# Shaping a minibinder for the Listeria protein LMOf2365_1087

The target is LMOf2365_1087, a UPF0358 family protein from Listeria monocytogenes serotype 4b.

Target sequence: MANKKIDHREEAVELLKQDAKRILQLIKVQMDNLTLPQCPAYEEVLDTQMYGLSREINFATRLGLIEPEEGKKLMSTLEKELSTLHELSMSKK

The binder is a 65-residue minibinder with this starting sequence: PSPPERELMRVVEEAAEIAREGGKEAAFDRTQDRMLDVLRQMGGQALHLLNAFLAYIIEVAREAQ

Backbone model:
């Protein structure tokens, strides 16, 4: 079974990208709803999802399933969008 | 259960205990080397088991608070 499936590296990269995409959608939804009260539970959900992804990337890198730069790139993208959300929410006070 | 499956169960149990007492960061930091060793033995299941392990420990830590 081992060599008849998609390469585990390709599977890992795709899973990580899907996880990152889900988090990006959560960030964008919050950006689109800045007029709503800033719900502490939503911030906790985003923080938890970002932490989970960072750990997943860390383990995947140490398992050799992704290159370190790929993991850094995924996290950097999400961190930039989260920073933008924070700035937008503060400007909408 | 196979020897790597038994070790997986032991690592998960230890990580859960640490998570309840000291939070998810401590759990992952203190068990990561053993978990990596076990996951390397799991072949195609490694990524699935990693995802499940992370989700479980995060939830255990959250429930303890």
């Amino acid at each position: 079974m081992a060599n008849k499936k998609i390469d585990h590296r390709e599977e890992a990269v795709e899973l990580l990208k899907q996880d990152a995409k889900r988090i990006l959608q959560l960030i964008k939804v919050q950006m689109d709803n800045l007029t709503l009260p800033q719900c502490p539970a939503y911030e906790e959900v985003l923080d938890t999802q970002m932490y989970g992804l960072s750990r997943e990337i860390n383990f995947a890198t140490r398992l050799g399933l992704i290159e370190p730069e790929e993991g850094k790139k995924l996290m950097s993208t999400l961190e930039k969008e989260l920073s933008t959300l924070h700035e937008l929410s503060m400007s909408k006070k | 259960p196979s020897p790597p499956e038994r070790e997986l169960m032991r690592v998960v149990e230890e990580a859960a205990e640490i998570a309840r007492e000291g939070g998810k960061e401590a759990a992952f930091d203190r068990t990561q080397d053993r978990m990596l060793d076990v996951l390397r033995q799991m072949g195609g299941q490694a990524l699935h088991l990693l995802n499940a392990f992370l989700a479980y420990i995060i939830e255990v830590a959250r429930e303890a608070q």

The site on the target is almost entirely helical. One stretch, from H8 to R22, includes the nonpolar A12, L15 and L16 and the acidic E11 and D19. Another, from E44 to L63, carries the aromatic Y51 and F59 among the charged R55, E56 and R62, with L65 in the loop just beyond.

All structures and outcomes here are model predictions, and experiments might show something different. Each trial mutates the reference, meaning the best design so far, and is compared with it. The first reference is the starting design, which has no reliable predicted placement on the target.

## Along the binder's second and third helices

Trial 1. What does E25V+Q32E+L36D do in helix 2?

Result: The variant ranks about the same, and the reference stays. The mutations remove an acid at position 25 and add acids at 32 and 36, the latter replacing a hydrophobic side chain. Neither design docks reliably, so there are no contacts to compare.

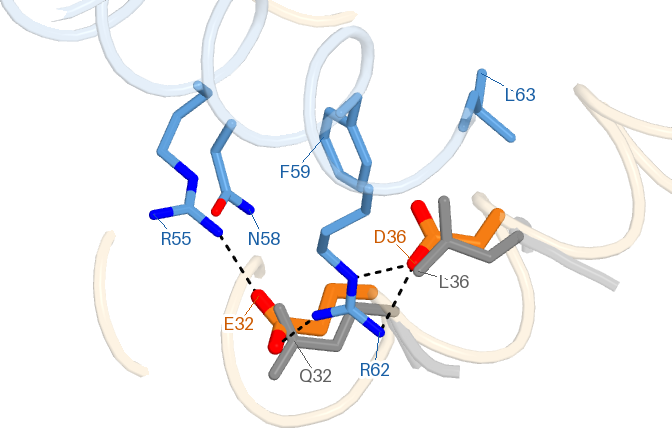
Q32E and L36D near target R55, N58, F59, R62 and L63, with old side chains in gray, new ones in orange and target residues in blue. Each close-up shows one of several predicted models, with close polar atoms joined by dashes; the text goes by what most predictions agree on, which may be fewer bonds.

Trial 2. How does the binder fare with the aromatic set R40Y+L47F+I58Y?

Result: It ranks worse. Bulky rings replace an arginine in helix 2 and aliphatic side chains in helix 3. The placement remains uncertain, and the loss cannot be traced to any one ring.

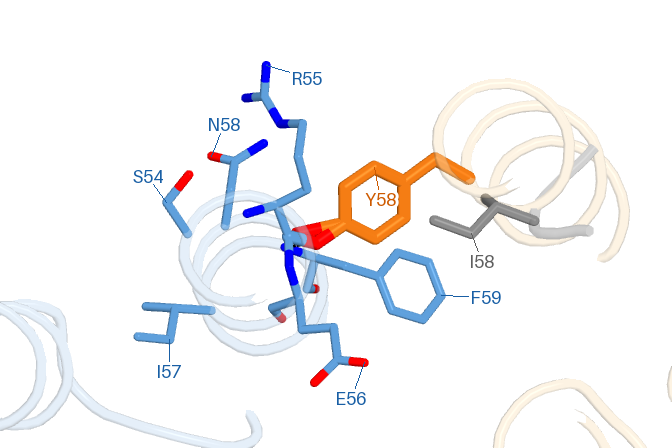
I58Y beside target residues S54 to F59, with the old binder laid onto the new pose.

Trial 3. What happens with L47I+L54E, both in helix 3?

Result: Computed binding goes down. L47I changes only the branching of a side chain, whereas L54E turns a hydrophobic position into a charged one. Chemistry makes the glutamate the likelier cause, but no dependable contacts support that inference.

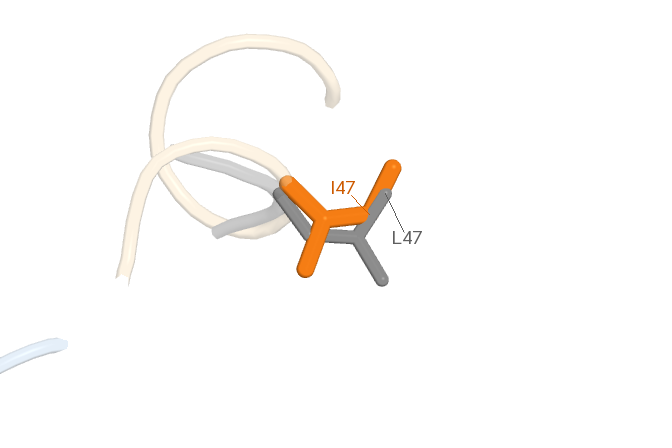
L47I, with the old binder overlaid on the new pose and no target residue close enough to draw.

Trial 4. What comes of adding charge to both helices with F28E+L47K?

Result: This pair ranks worse than the reference. Both mutations give up hydrophobic surface for charged groups, which are costly to bury. That could matter here, although the binder's position is too uncertain to tell.

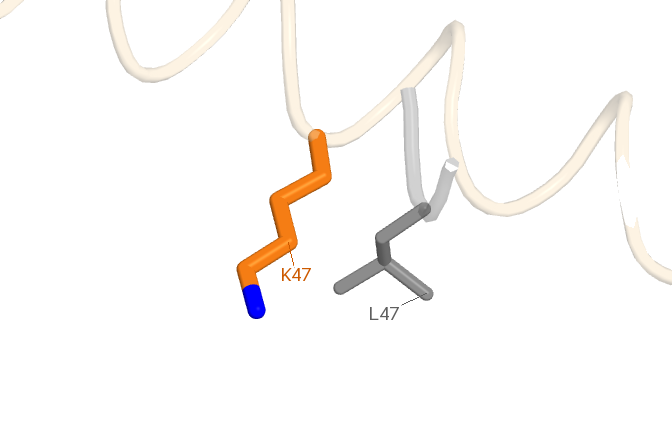
L47K, with the old binder superimposed on the new pose and no target residue in drawing range.

Trial 5. Does L39W alone change the ranking?

Result: It ranks worse. As the only mutation, tryptophan is evidently less suitable than leucine at this helix 2 position in the starting design. Its large ring may be hard to accommodate, but there is no trustworthy complex in which to check.

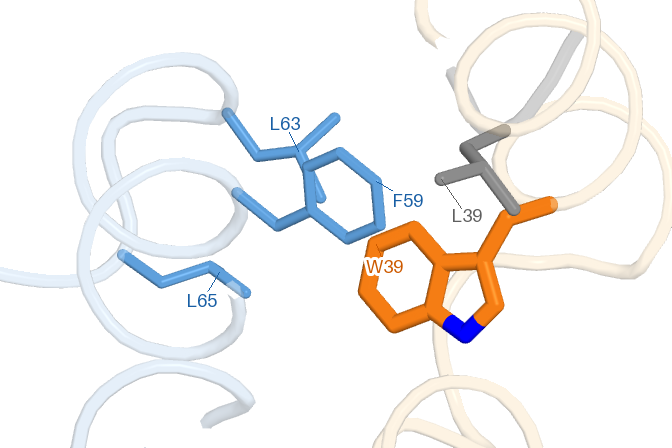
L39W with target F59, L63 and L65.

Trial 6. Where does F28E+R40H+L50Y land?

Result: Computed binding falls. Helix 2 trades a phenylalanine for an acid and an arginine for histidine, while helix 3 gains a tyrosine. The binder still finds no settled position, leaving the cause open.

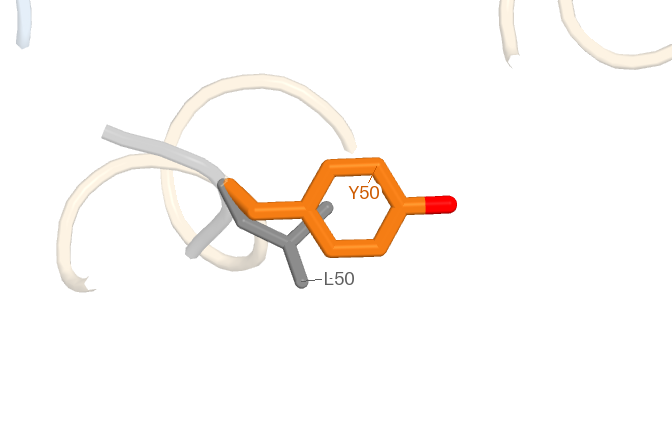
L50Y, with the old binder laid over the new pose and no target residue near enough to show.

Trial 7. What about the same tyrosine with another partner, in D33Y+L50Y?

Result: The design ranks worse, again without a reliable placement. Both variants containing L50Y lose ground, which suggests that a large ring is unwelcome at binder position 50, though neither tests it alone.

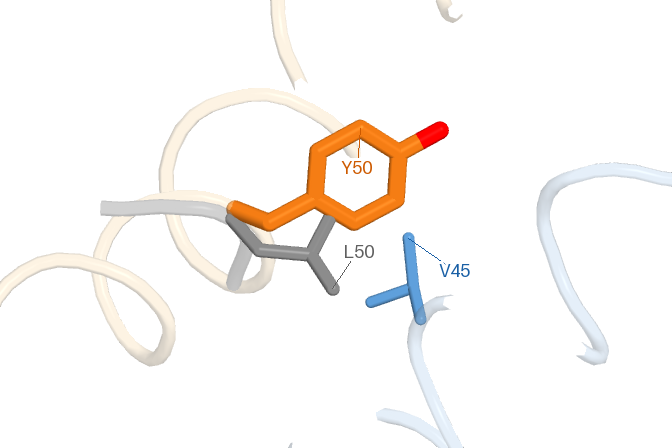
L50Y and target V45, with the old binder overlaid on the new pose.

Trial 8. How does Q32E+R40A compare with the reference?

Result: The ranking is essentially unchanged, so the starting design remains the reference. Adding an acid and removing an arginine makes helix 2 more negative, but that is not enough to define how it meets the target.

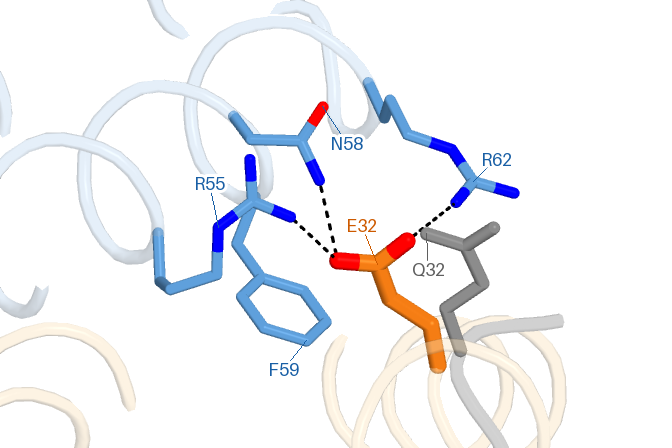
Q32E near target R55, N58, F59 and R62.

Trial 9. What is the effect of Q32E+L36V+L47I?

Result: Computed binding goes up sharply, and this variant becomes the reference. Where the starting design has no clear placement, this one docks with confidence. In helix 2, binder E32 forms salt bridges with target R55 and R62, hydrogen bonds to N58 and rests against F59 and R62. A turn along, binder V36 also lies against target F59 and R62. In helix 3, binder I47 meets target A12, L15 and L65.

The chemistry is complementary, with an acid facing arginines and branched hydrocarbons covering nonpolar surface. Yet Q32E and L47I have both appeared in earlier combinations without a gain. L36V is the new ingredient, but it is not tested alone, so the credit belongs to the set.

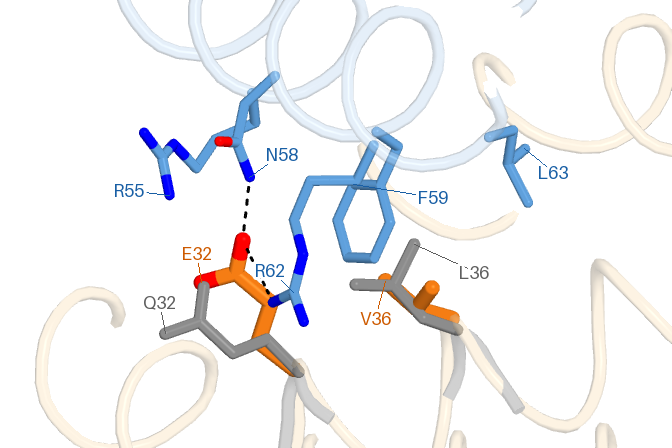
Q32E and L36V with target R55, N58, F59, R62 and L63.

## Around the target's F59 and R62

Trial 10. What follows from D33W+G44S, in helix 2 and the loop after it?

Result: The variant ranks far worse and is dropped. In the reference, binder D33 forms a salt bridge with target R62, while binder G44 only grazes target H8 and L65. After the mutations, the binder no longer docks reliably. Losing the charge pair is a plausible cause, though tryptophan's bulk or a less flexible loop could contribute.

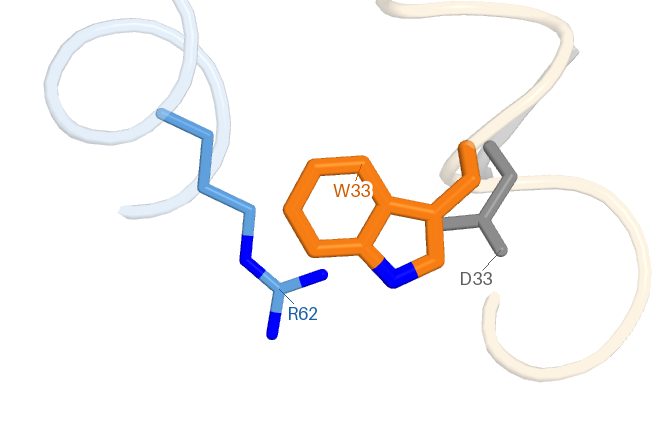
D33W beside target R62.

Trial 11. How does helix 3 respond to L50I+L54V?

Result: Computed binding rises by a large margin, and both mutations join the reference. Binder L50 lies against target E56 and F59; isoleucine keeps those neighbors and adds L63. Binder L54 touches target R55, E56 and F59; valine keeps them and adds G52. Glycine has no side chain, so the shorter valine may let the helices sit closer there, although the two mutations are not tested separately.

Contacts shift elsewhere too. Binder E25 now meets target Y51, and binder I47 leaves target L65 while reaching E11 and L16. The gain comes even though binder E32 loses its salt bridge to target R55 and binder L39 parts from target F59.

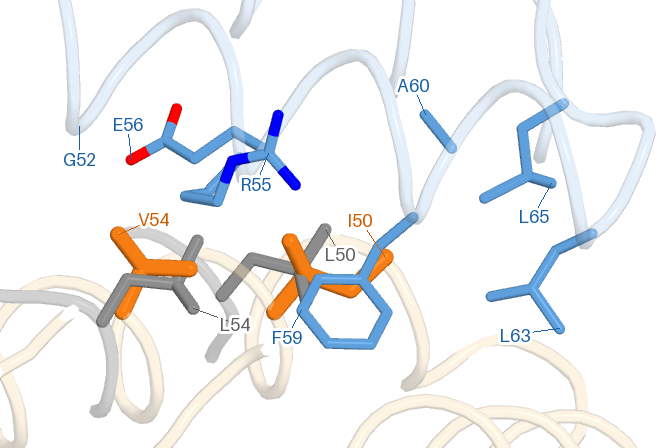
L50I and L54V among target G52, R55, E56, F59 and L63.

Trial 12. What do the larger side chains of F28W+M35F+Q65Y bring?

Result: The design ranks far worse, so the reference holds. Binder F28 rests on target Y51 and R55, whereas W28 hydrogen bonds to Y51 and lies against R55 and F59. Binder position 35 touches target F59 with either side chain. At the binder's tip, Q65 brushes target E44, and Y65 has no lasting partner.

Binder H48 loses its hydrogen bond and packing with target E11, while binder E32 regains its salt bridge to target R55. These mixed changes do not readily explain so large a drop. One possibility is that bigger rings crowd the space around target F59.

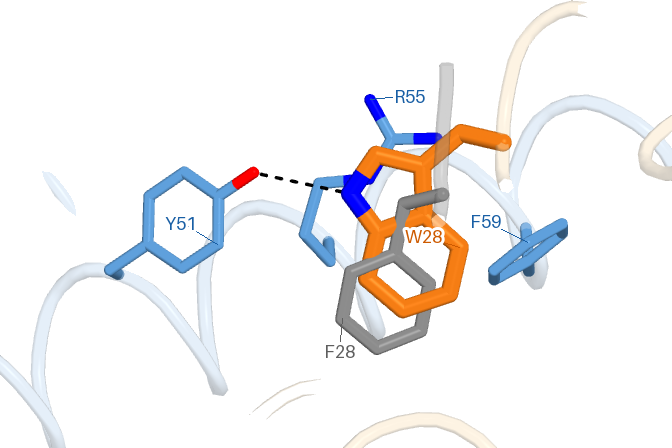
F28W with target Y51, R55 and F59.

## Across the target's two helical stretches

Trial 13. What does the single mutation N51R do in helix 3?

Result: It ranks better and is carried into the reference. Binder N51 hydrogen bonds to target E56. The longer arginine lies along target L15 and E56 and forms a salt bridge with D19, spanning both stretches of the site.

The gain belongs to this mutation, probably because arginine combines a hydrocarbon stem for packing with a positive tip that reaches the acid. That appears to outweigh the nearby like charge of target R22, along with some losses: binder R40 gives up a hydrogen bond to the backbone of target R62, and binder I47 and H48 stop packing against target E11.

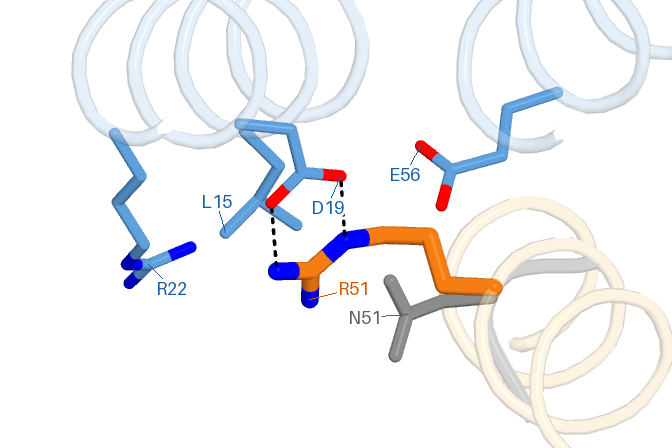
N51R among target L15, D19, R22 and E56.

Trial 14. Does G22R+K24A+I58L make a difference?

Result: Computed binding stays about level, and the mutations are not kept. Binder position 22, in helix 1, has no steady contact before or after. Trimming binder K24 to alanine removes most of its contact with target Y51, while binder L58 settles against target T48 and Y51, which I58 only skims. These changes may offset each other, or each may matter little.

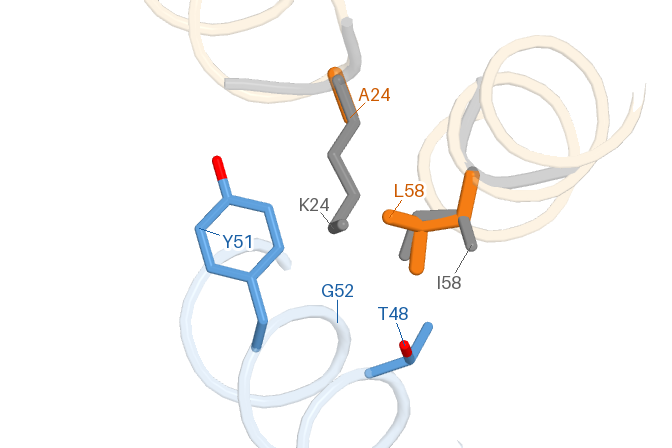
K24A and I58L near target T48, Y51 and G52.

Trial 15. What if G44Q gives the loop glycine a side chain?

Result: The variant ranks about the same, leaving the reference in place. Binder G44 makes only glancing contact with target H8 and E11, whereas glutamine leans on H8 and hydrogen bonds to it. Binder L39 also regains target F59, and binder R40 its hydrogen bond to the target R62 backbone. The added contacts bring no clear benefit, perhaps because hydrogen bonds at the rim largely replace bonds to water.

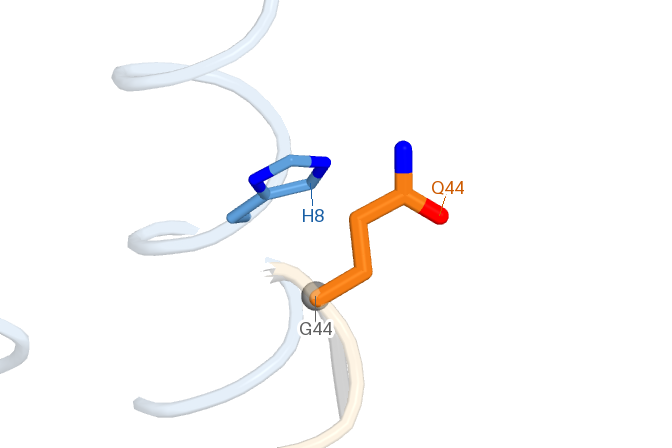
G44Q next to target H8.

Trial 16. How does F28M+E32V+G44T turn out?

Result: There is little change in computed binding, and the reference is retained. Binder M28 keeps phenylalanine's contacts with target Y51 and R55. At binder position 32, valine gives up the hydrogen bond to target N58 and the salt bridge to R62, resting on F59 instead. Binder T44 sits against target H8, which glycine hardly reaches. The acid at position 32 thus seems replaceable in this combination, possibly because new packing compensates.

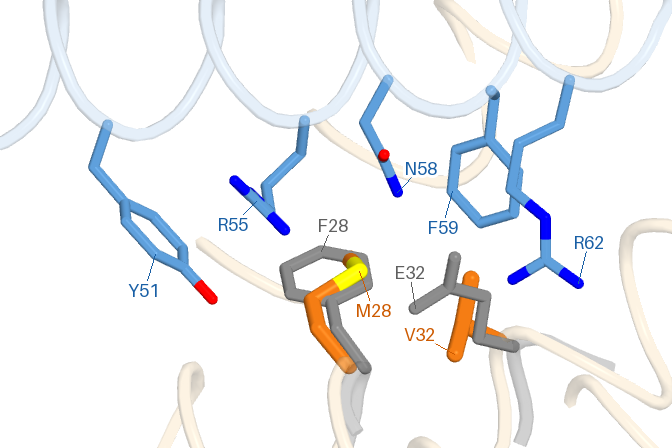
F28M and E32V with target Y51, R55, N58, F59 and R62.

Trial 17. Where does D37E+L49G+I50V rank?

Result: It ranks roughly even with the reference and is not adopted. Binder positions 37 and 49 have no steady target contact in either form. Binder V50 keeps target E56 and F59 but loses L63. Meanwhile, binder F28 gains target F59 and binder E32 pairs with target R55 again, which may balance the loss.

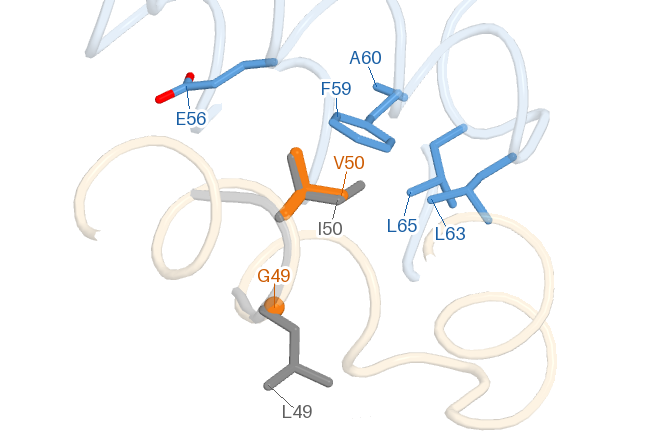
I50V and L49G with target E56, F59, A60, L63 and L65.

## The interface as a whole

The best design is the reference set in trial 13. It carries Q32E+L36V+L47I+L50I+N51R+L54V, ranks far better than the start and has a confidently predicted interface.

Final sequence: PSPPERELMRVVEEAAEIAREGGKEAAFDRTEDRMVDVLRQMGGQAIHLIRAFVAYIIEVAREAQ

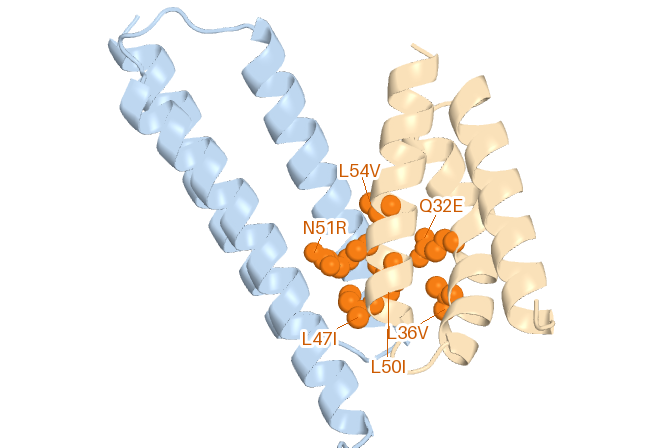
The final complex, with the target in pale blue, the binder in pale orange and side chains that differ from the start as orange spheres.

The predictions favor compact, branched hydrophobic side chains at the center. Binder V36, I50 and V54 gather around target F59, supported by binder M35 and F53, while binder I47 covers target A12, L15 and L16. The branched residues arrive in groups, so the evidence supports the pattern more firmly than any single choice. Nearby, binder F28 covers target Y51 and R55, a role methionine can fill in one combination.

Around that core, the predictions favor complementary charge. The clearest case is arginine at binder position 51, reaching target D19. Acids at binder positions 32 and 33 face target R62, although valine is tolerated at 32 alongside other mutations. Extra contacts from binder loop position 44 offer no evident advantage.

The main thing the predictions discourage is added bulk. Tryptophan at binder position 39 ranks worse on its own, as do combinations that place new or larger rings at 28, 33, 35, 47 or 50. Combinations that put charge at binder positions 28, 47 or 54 also lower computed binding, so those positions are best kept nonpolar.